The site on this XRE family transcriptional regulator posed a problem of charge: its helices and connecting loops were crowded with glutamates and aspartates, interspersed with arginines and a few hydrophobic side chains. An antibody Fv had to find partners for these polar groups while fitting closely around them. All structures and binding effects described here were computed, and none was measured.

Target sequence: MTSGRNVKFGAHIRAVREEREFGLREMAKMIGVSPTYLSKVERDEFPPPAEDKVRKIAEIFEIDVDELLALAGKVSTDLSEIIRENPRELAALLRTTKGMTSDDVARLAQEAEKSKNK

Starting Fv: VH: EVQLVESGGGLVKPGGSLRLSCAASGFAITYSSMNWVRQAPGKGLEWVGRIRSKSDELPTDYAAPVKGRFTISRDDSKNTLYLQMNSLKSEDTAVYYCTTLKYFILLGKYKSYWGQGTLVTVSS VL: QSVLTQPPSVSGAPGQRVTISCTGSSSNIKKFLYFYWYQQLPGTAPKLIIYGKNNRPSGVPDRFSASKSGPSASLAITGLQAEDEADYYCQSVDRENLGQLVFGTGTKVTVL

In silico complex, binder last:
Amino acid sequence: MTSGRNVKFGAHIRAVREEREFGLREMAKMIGVSPTYLSKVERDEFPPPAEDKVRKIAEIFEIDVDELLALAGKVSTDLSEIIRENPRELAALLRTTKGMTSDDVARLAQEAEKSKNK
Amino acid sequence: EVQLVESGGGLVKPGGSLRLSCAASGFAITYSSMNWVRQAPGKGLEWVGRIRSKSDELPTDYAAPVKGRFTISRDDSKNTLYLQMNSLKSEDTAVYYCTTLKYFILLGKYKSYWGQGTLVTVSS
Amino acid sequence: QSVLTQPPSVSGAPGQRVTISCTGSSSNIKKFLYFYWYQQLPGTAPKLIIYGKNNRPSGVPDRFSASKSGPSASLAITGLQAEDEADYYCQSVDRENLGQLVFGTGTKVTVL
């Protein structure tokens, strides 16, 4: 199985849809787009859809929404609002996490939570 | 680490009410689809209902035996899922689990999360 | 009336192969296209061991495998071990009823 790190959004969504045996038209109806549009998104001929459509896809296939938004090259609206409140500080924090493991990032989040409660 | 912890089970008489809680940690339940599943003593698993993510426009779903009597809700500020059970019957006696399923793209796999369950006994 | 039927029990000696069927009725052919399998050890919550055609979550040994044909699925356990003694449930989604979850009737695996 190929790692998701190098998979484009459209190719990934098509693979999940086909494994789940969803028809193209069936999925397009569920997320509120045309089948032609979805076909082009799946072939990576169109960019990933807007956040609301990405969230619907995540719900249908029970994909972690933060990972799917990241694959779509998007930052969720709630995270964007958080970043806008402290843009320089959060950009620096995020850049510091480059190269960290998921466990390292989780420990950092726990430290931030402790700081809130002081 | 993702963790789900149910609470609120106990003994209740037929016709009574009870509210179960499922406290979640390690992810925000607001943007997740969450399920309640029950298991009567010595019996199989039975789906109870599902609350969808806040951004989804689809309704909360219920299994036929509980529709109209049970209500699923959540409190985003407490990251807690609830099951309000009204007009309880003896056939509602079961261990109640909250559960969610997540596909992680970087891992390339699903993970299934279940709480330990909470026992509800409906008896005279 | 969506039902996934499993045998109530199967048994095998250590090292042997056992299989567990999970069958939807012919009226369910378009309903059940994607399957999950859960193992439930006594006194514990269910654990996902297979999803889709034959995908295993992390930590599940490759002696667990599955296959699917139409509205039916099958779980196989090879190299049966004492620790495999548990209840096993298939689960699918009723795609004609708001995507509601449906669990199979359950199968107890006994290691002789």
């Amino acid at each position: 199985m190929t790692s998701g790190r190098n998979v484009k959004f459209g190719a990934h969504i098509r693979a999940v849809r086909e494994e789940r045996e969803f028809g193209l038209r069936e999925m397009a109806k569920m997320i509120g787009v045309s089948p032609t549009y979805l076909s082009k998104v799946e072939r990576d001929e169109f960019p990933p859809p807007a956040e609301d459509k990405v969230r619907k896809i995540a719900e249908i296939f029970e994909i972690d929404v933060d990972e799917l938004l990241a694959l779509a090259g998007k930052v969720s609206t709630d995270l964007s609002e958080i970043i806008r409140e402290n843009p320089r500080e959060l950009a620096a924090l995020l850049r510091t996490t480059k190269g960290m493991t998921s466990d390292d990032v989780a420990r950092l989040a726990q430290e931030a939570e402790k700081s809130k409660n002081k | 680490e993702v963790q789900l912890v149910e609470s609120g089970g106990g003994l209740v008489k037929p016709g009574g009410s009870l509210r179960l809680s499922c406290a979640a940690s390690g992810f925000a339940i607001t943007y997740s689809s969450m399920n309640w599943v029950r298991q009567a003593p010595g019996k199989g698993l039975e789906w109870v209902g599902r609350i969808r993510s806040k951004s989804d426009e689809l309704p909360t779903d219920y299994a036929a035996p509980v529709k109209g009597r049970f209500t699923i809700s959540r409190d985003d500020s407490k990251n807690t899922l609830y099951l309000q059970m009204n007009s309880l019957k003896s056939e509602d006696t079961a261990v109640y689990y909250c559960t969610t399923l997540k596909y992680f793209i970087l891992l390339g796999k699903y993970k299934s999360y279940w709480g330990q369950g909470t026992l509800v006994t409906v008896s005279s | 009336q969506s039902v996934l039927t499993q045998p109530p029990s199967v048994s095998g000696a250590p090292g042997q192969r056992v299989t567990i069927s999970c069958t939807g009725s012919s009226s369910n052919i378009k309903k059940f296209l994607y399957f999950y399998w859960y193992q439930q050890l006594p006194g514990t919550a269910p654990k996902l061991i297979i999803y889709g055609k034959n995908n295993r979550p992390s930590g599940v040994p490759d002696r667990f495998s599955a296959s699917k044909s139409g509205p039916s699925a099958s779980l196989a356990i090879t190299g049966l071990q004492a620790e495999d003694e548990a209840d096993y449930y298939c689960q699918s989604v009723d795609r004609e009823n708001l995507g509601q979850l449906v669990f199979g009737t359950g199968t107890k695996v006994t290691v002789l």

Numbering runs sequentially along each chain, without an antibody scheme. Binder residues carry VH or VL, and all others belong to the target. The parent is the best design at each point, initially the starting Fv.

The first variant changed VH Arg52 to Tyr, VH Leu106 to Ile and VL Tyr34 to Trp. The arginine in CDR-H2 had grazed Glu59, the leucine in CDR-H3 had lain against Arg5 and Glu67, and the tyrosine in CDR-L1 had rested on Glu19 and Arg20. The set was expected to hurt and was dropped. VH Tyr52 packed against Glu59 and the other two kept their partners, but VH Ser53 lost its hydrogen bond to Glu59. That loss may have outweighed new polar contacts with Arg55 and Glu62.

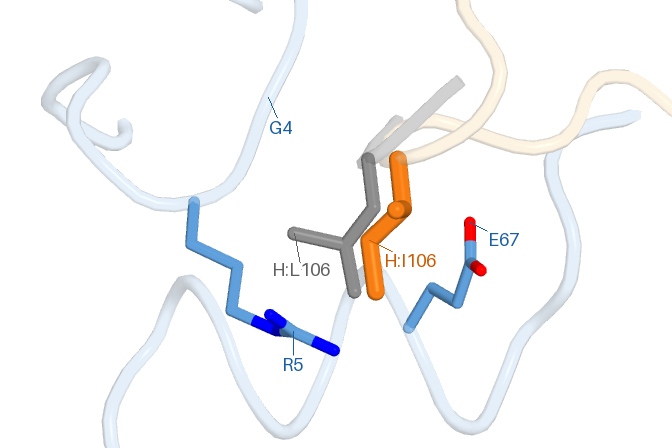
VH Leu106 to Ile beside Gly4, Arg5 and Glu67, with the old side chain gray, the new one orange and target residues blue. These views use one predicted model apiece and draw its polar contacts as dashes; the text follows the consensus of the predictions, so the two can differ.

Next came VH Ser53 to Lys, VH Ile105 to Arg and VH Tyr110 to His. The serine had bonded to Glu59, the isoleucine had sat among Gly4, His12, Ile63, Glu67 and Leu68, and the tyrosine had hydrogen-bonded to Arg20 and the Phe61 backbone while touching Glu62. The predicted loss was large, and no reliable binding arrangement emerged. Acidic neighbours notwithstanding, long cationic side chains may have fitted poorly in place of a small donor and a hydrophobic contact.

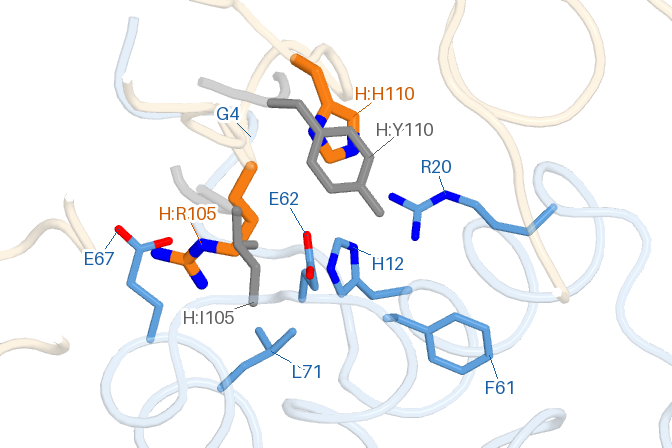
VH Ile105 to Arg and VH Tyr110 to His, with His12, Arg20, Glu62 and Glu67.

Another variant combined VH Tyr31 to Asp, VH Tyr110 to Met and VL Ile29 to Thr. VH Tyr31, in CDR-H1, had packed against Arg55 and Asp78, VH Tyr110 had reached Arg20, Phe61 and Glu62, and VL Ile29 had no lasting contact. The modelled interface improved, and this became the parent. VH Asp31 formed a salt bridge with Arg55 and touched Val65, though it lay near the like charge of Asp66. VH Met110 only brushed Arg20 and Glu62, and VL Tyr36 lost its bond to Arg20. The new ion pair plausibly compensated, although its effect was not isolated.

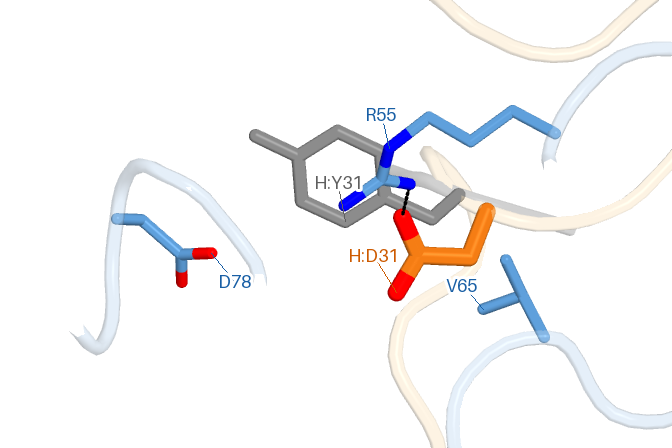
VH Tyr31 to Asp, with Arg55, Val65 and Asp78.

On this parent, the replacements were VH Thr30 to Ser, VH Ser32 to Pro and VH Leu107 to Gln, all at positions without steady target contact. They were predicted to be advantageous and were carried forward as the new parent. VH Gln107 just reached Met1 and VL Tyr36 regained its bond to Arg20, while VH Tyr103 lost contacts with Met1 and Thr2. These changes explained little, though proline may have steadied CDR-H1 next to the salt bridge.

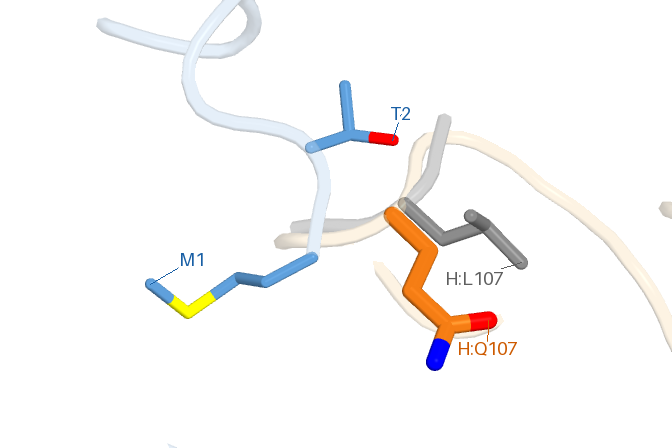
VH Leu107 to Gln near Met1 and Thr2.

VH Ile105 to Val was then tried with VL Lys30 to Gly and VL Leu33 to Asn. The isoleucine had contacted His12, Ile63, Glu67 and Leu68, the lysine nothing consistently, and the leucine Glu21. This variant was expected to be a weaker binder, so the parent stayed. Valine kept those neighbours and added Leu71, and asparagine still met Glu21, but VH Ser33 slipped off Glu59. The contacts gave no clear cause; removing a positive charge near an acidic surface was one possibility.

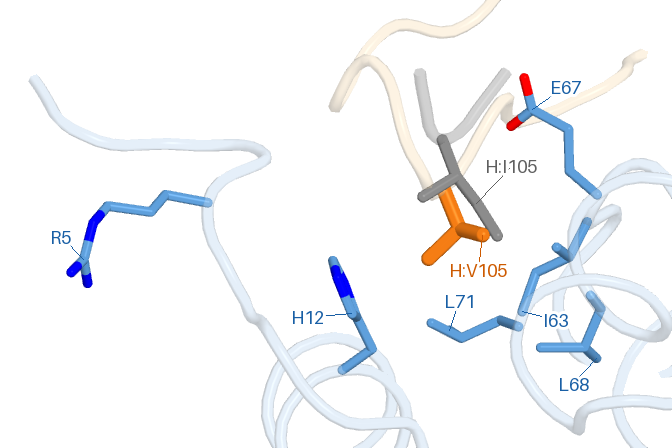
VH Ile105 to Val among His12, Ile63, Glu67, Leu68 and Leu71.

Prolines entered through VH Asp56 to Pro, VH Leu106 to Pro and VL Leu33 to Pro. These positions had, respectively, sat near the like charge of Glu59, bonded through the backbone to Glu67, and touched Glu21. The combination was predicted to be very damaging, and the complex could not be modelled with confidence. Proline lacks an amide hydrogen and restricts loop shape, so it probably disrupted the backbone bond to Glu67.

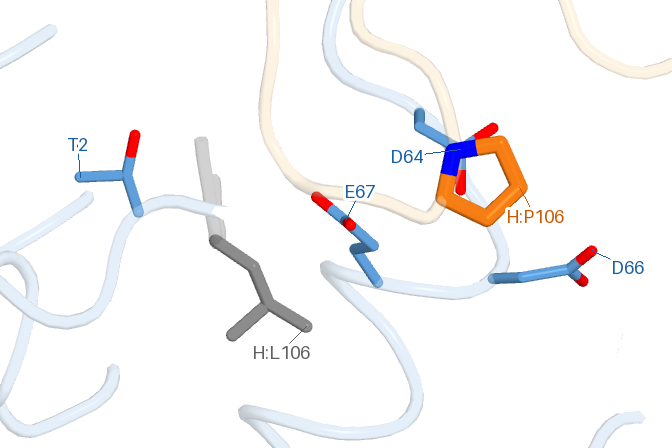
VH Leu106 to Pro, overlaid on the parent's pose near Asp64, Asp66 and Glu67.

A further variant carried VH Leu101 to Arg, VH Leu106 to Lys and VH Gly108 to Asp, all in CDR-H3. The leucines had packed against Glu62 and Glu67 respectively, and the glycine had no steady partner. The modelled interface deteriorated sharply. VH Arg101 gained a salt bridge with Glu62 and VH Asp108 touched Met1, but VH Lys106 kept only the backbone bond to Glu67. The contacts of VH Ser33 with Glu59 and VL Tyr36 with Arg20 also disappeared. An added ion pair apparently could not offset the poorer fit.

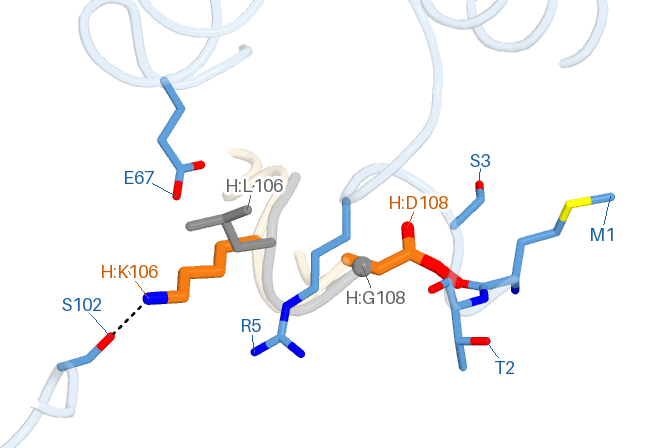
VH Leu106 to Lys and VH Gly108 to Asp, with Met1, Thr2, Arg5 and Glu67.

VH Asp31 to Tyr, VH Asp56 to Ile and VH Ile105 to Trp followed. The aspartates had paired with Arg55 and lain close to Glu59, respectively, while the isoleucine occupied the patch around Ile63 and Leu68. A large predicted loss resulted. VH Tyr31 touched Arg55 without a salt bridge, and VH Ile56 packed against Lys56 and Glu59, while VH Ser33 and VH Ser53 lost their hold on Glu59. VH Trp105 reached Gly4 and Leu71 but left Ile63 and Leu68, suggesting that the ring was too bulky to sit where isoleucine had.

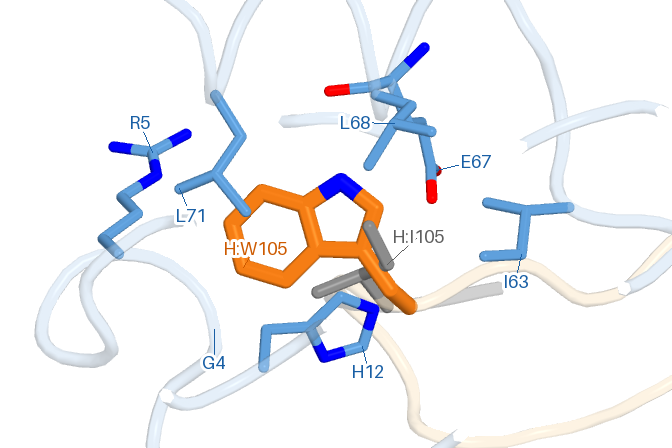
VH Ile105 to Trp, with Gly4, His12, Ile63, Glu67, Leu68 and Leu71.

The next variant joined VH Tyr103 to Pro, VL Tyr34 to Phe and VL Arg95 to Phe. VH Tyr103 had paired its backbone with those of Glu62 and Asp64 and touched Ile63, and VL Tyr34 had covered Glu19 and Arg20. VL Arg95, in CDR-L3, had bonded to the Arg20 and Glu21 backbones, packed against Phe22 and formed a salt bridge with Glu26. These replacements were expected to hurt badly, and the Fv's placement became uncertain. Proline likely broke the backbone pairing, and phenylalanine could supply none of arginine's polar bonds.

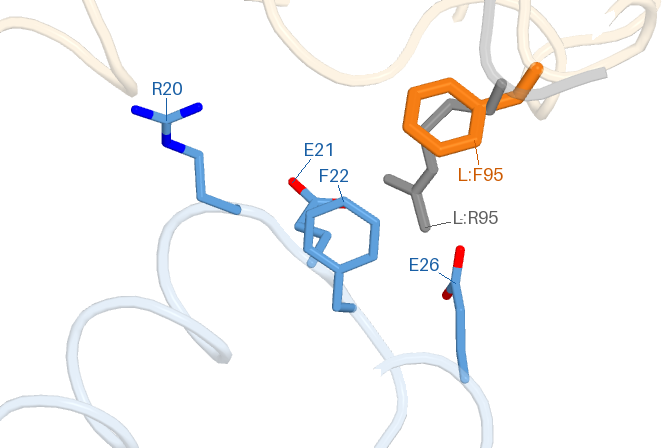
VL Arg95 to Phe, overlaid on the parent's pose beside Arg20, Glu21, Phe22 and Glu26.

VL Arg95 to Val removed the same arginine from the Arg20 to Glu26 stretch. It came with VH Ser53 to His, at a hydrogen-bond partner of Glu59, and VH Gly108 to Glu, at a position without steady contact. The variant was expected to be a far weaker binder, with no dependable pose. Losing polar anchors on both chains was the likely reason.

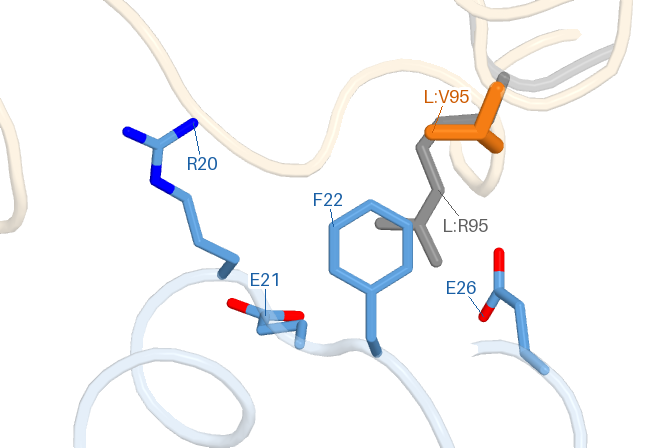
VL Arg95 to Val on the parent's pose, with Arg20, Glu21, Phe22 and Glu26.

VH Asp31 to Gln, VH Tyr103 to Lys and VH Ile105 to Val altered the partner of Arg55 and two residues lying against Ile63. The predicted loss was severe, leaving no trustworthy contacts to inspect. Neutral glutamine could not form the salt bridge, and lysine may have supported CDR-H3 less well than an aromatic ring.

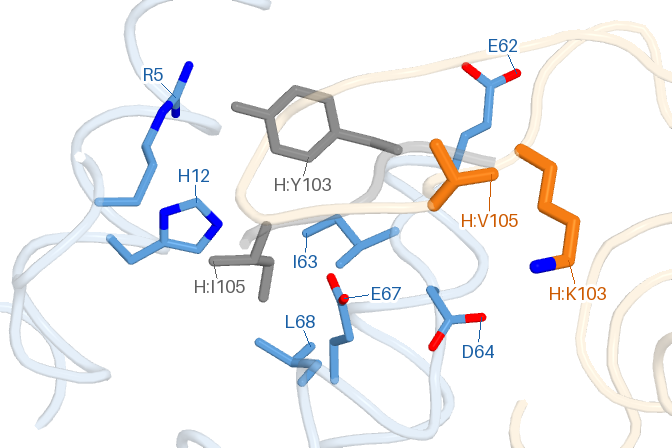
VH Ile105 to Val and VH Tyr103 to Lys on the parent's pose, near His12, Glu62, Ile63, Asp64 and Glu67.

Another set comprised VH Ser55 to Asp, VH Leu101 to Ile and VH Met110 to Leu. The serine had skimmed Lys56, the leucine had packed against Glu62, and the methionine had brushed Arg20 and Glu62. This was predicted to be highly damaging, and no convincing complex formed in the model. Such light contacts did not explain the result, though extra negative charge near Asp52 or altered loop packing might have contributed.

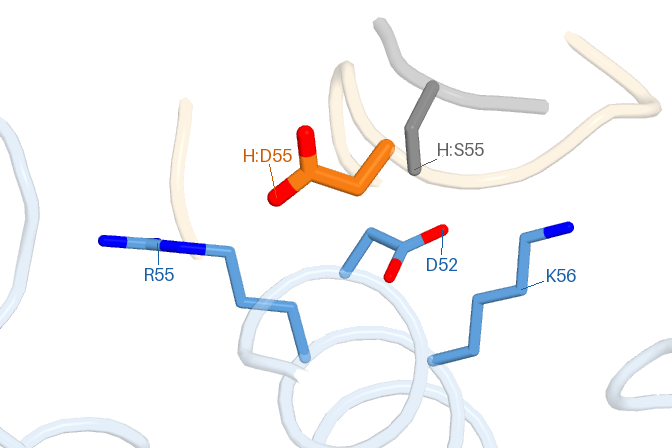
VH Ser55 to Asp, overlaid on the parent's pose near Asp52, Arg55 and Lys56.

VH Tyr103 to Ser and VH Ile105 to Val trimmed two neighbours of Ile63, while VL Tyr34 to His changed the ring lying on Glu19 and Arg20. The variant was expected to bind much more weakly, and its position was unresolved. Valine at VH 105 had earlier been compatible with a defined complex, which cast more suspicion on the tyrosine replacements.

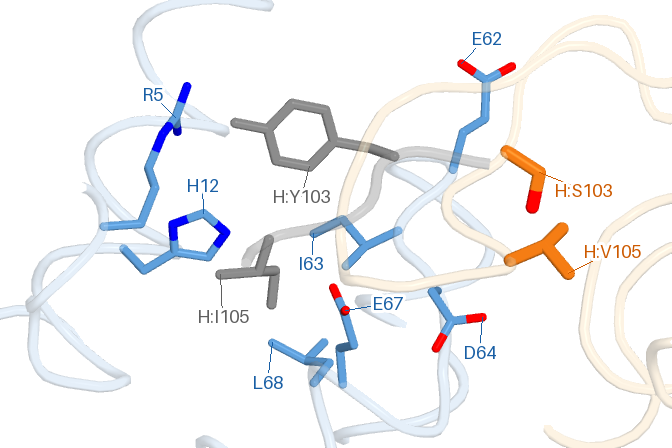
VH Ile105 to Val and VH Tyr103 to Ser on the parent's pose, with Glu62, Ile63, Asp64 and Leu68.

VH Ile105 to Pro was combined with VL Tyr34 to Phe and VL Tyr36 to His. Besides packing, the isoleucine had bonded through its backbone to Glu67. VL Tyr34 had touched Glu19 and Arg20, and VL Tyr36 had hydrogen-bonded to Arg20 and Glu62. A large loss was predicted, without a credible pose. Proline probably removed the backbone bond, and histidine may have been too short to span Arg20 and Glu62.

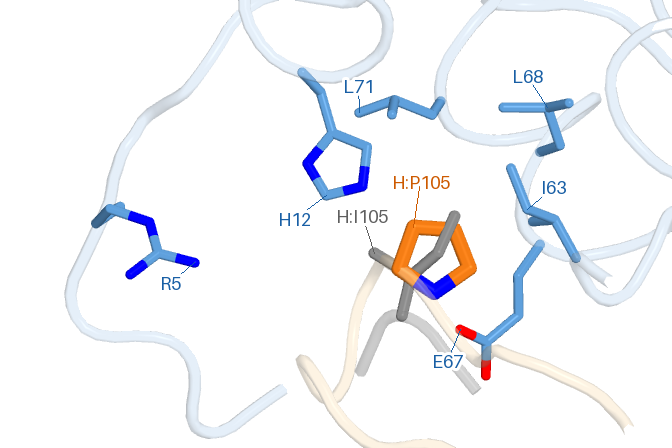
VH Ile105 to Pro, with His12, Ile63, Glu67 and Leu68.

VH Tyr103 to Arg, VH Phe104 to Asn and VH Gln107 to Ser changed residues that had, respectively, run along Glu62 to Asp64, packed against Asp64 and Glu67, and grazed Met1. The set was expected to hurt greatly, and the binding geometry was again uncertain. Removing adjacent aromatic rings may have cost both packing and the loop shape needed for backbone pairing.

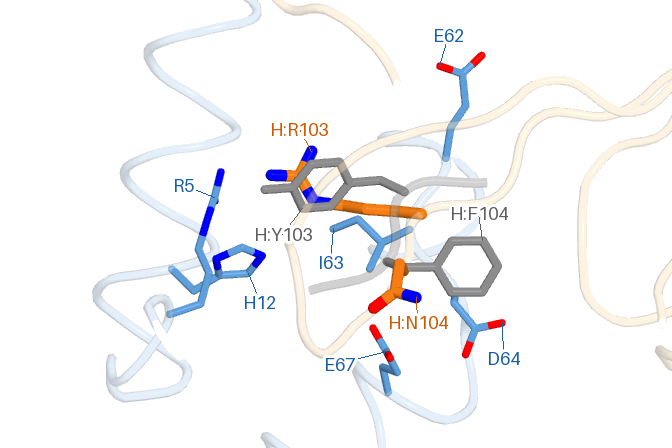
VH Tyr103 to Arg and VH Phe104 to Asn on the parent's pose, near Glu62, Ile63, Asp64 and Glu67.

The best design was therefore the fourth variant, carrying VH Ser30, VH Asp31, VH Pro32, VH Gln107, VH Met110 and VL Thr29. It was expected to be a much stronger binder than the starting Fv, although its interface was modelled with only moderate confidence.

Final Fv: VH: EVQLVESGGGLVKPGGSLRLSCAASGFAISDPSMNWVRQAPGKGLEWVGRIRSKSDELPTDYAAPVKGRFTISRDDSKNTLYLQMNSLKSEDTAVYYCTTLKYFILQGKMKSYWGQGTLVTVSS VL: QSVLTQPPSVSGAPGQRVTISCTGSSSNTKKFLYFYWYQQLPGTAPKLIIYGKNNRPSGVPDRFSASKSGPSASLAITGLQAEDEADYYCQSVDRENLGQLVFGTGTKVTVL

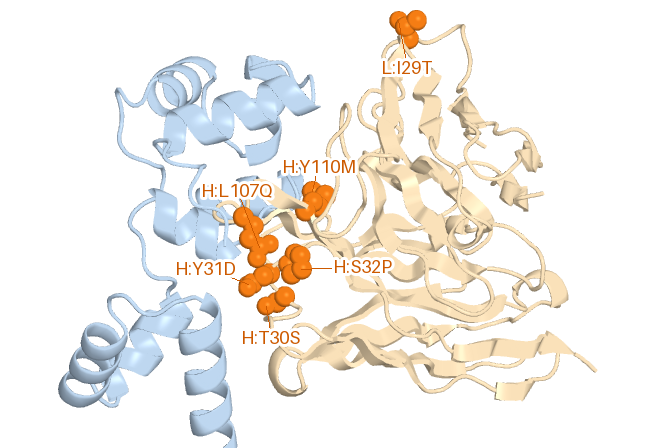
The final complex, with the target pale blue, the binder pale orange and side chains differing from the start as orange spheres.

The predictions favored a CDR-H3 whose backbone could bond to Glu62, Asp64 and Glu67, with aromatic rings at VH 103 and 104, isoleucine at VH 105 against Ile63 and Leu68, and leucines at VH 101 and 106. Around it, they favored specific polar partners: VH Asp31 for Arg55, small serines at VH 33 and 53 for Glu59, VH Lys102 for Asp64, VL Tyr34 and VL Tyr36 around Arg20, and VL Arg95 for Glu26 and the nearby backbone. They disfavored proline at the backbone-bonding positions, extra bulk at VH 105, and trading CDR-H3 packing for positive charge merely because the target surface was acidic. Since replacements always came in groups, each single-position preference remained an inference.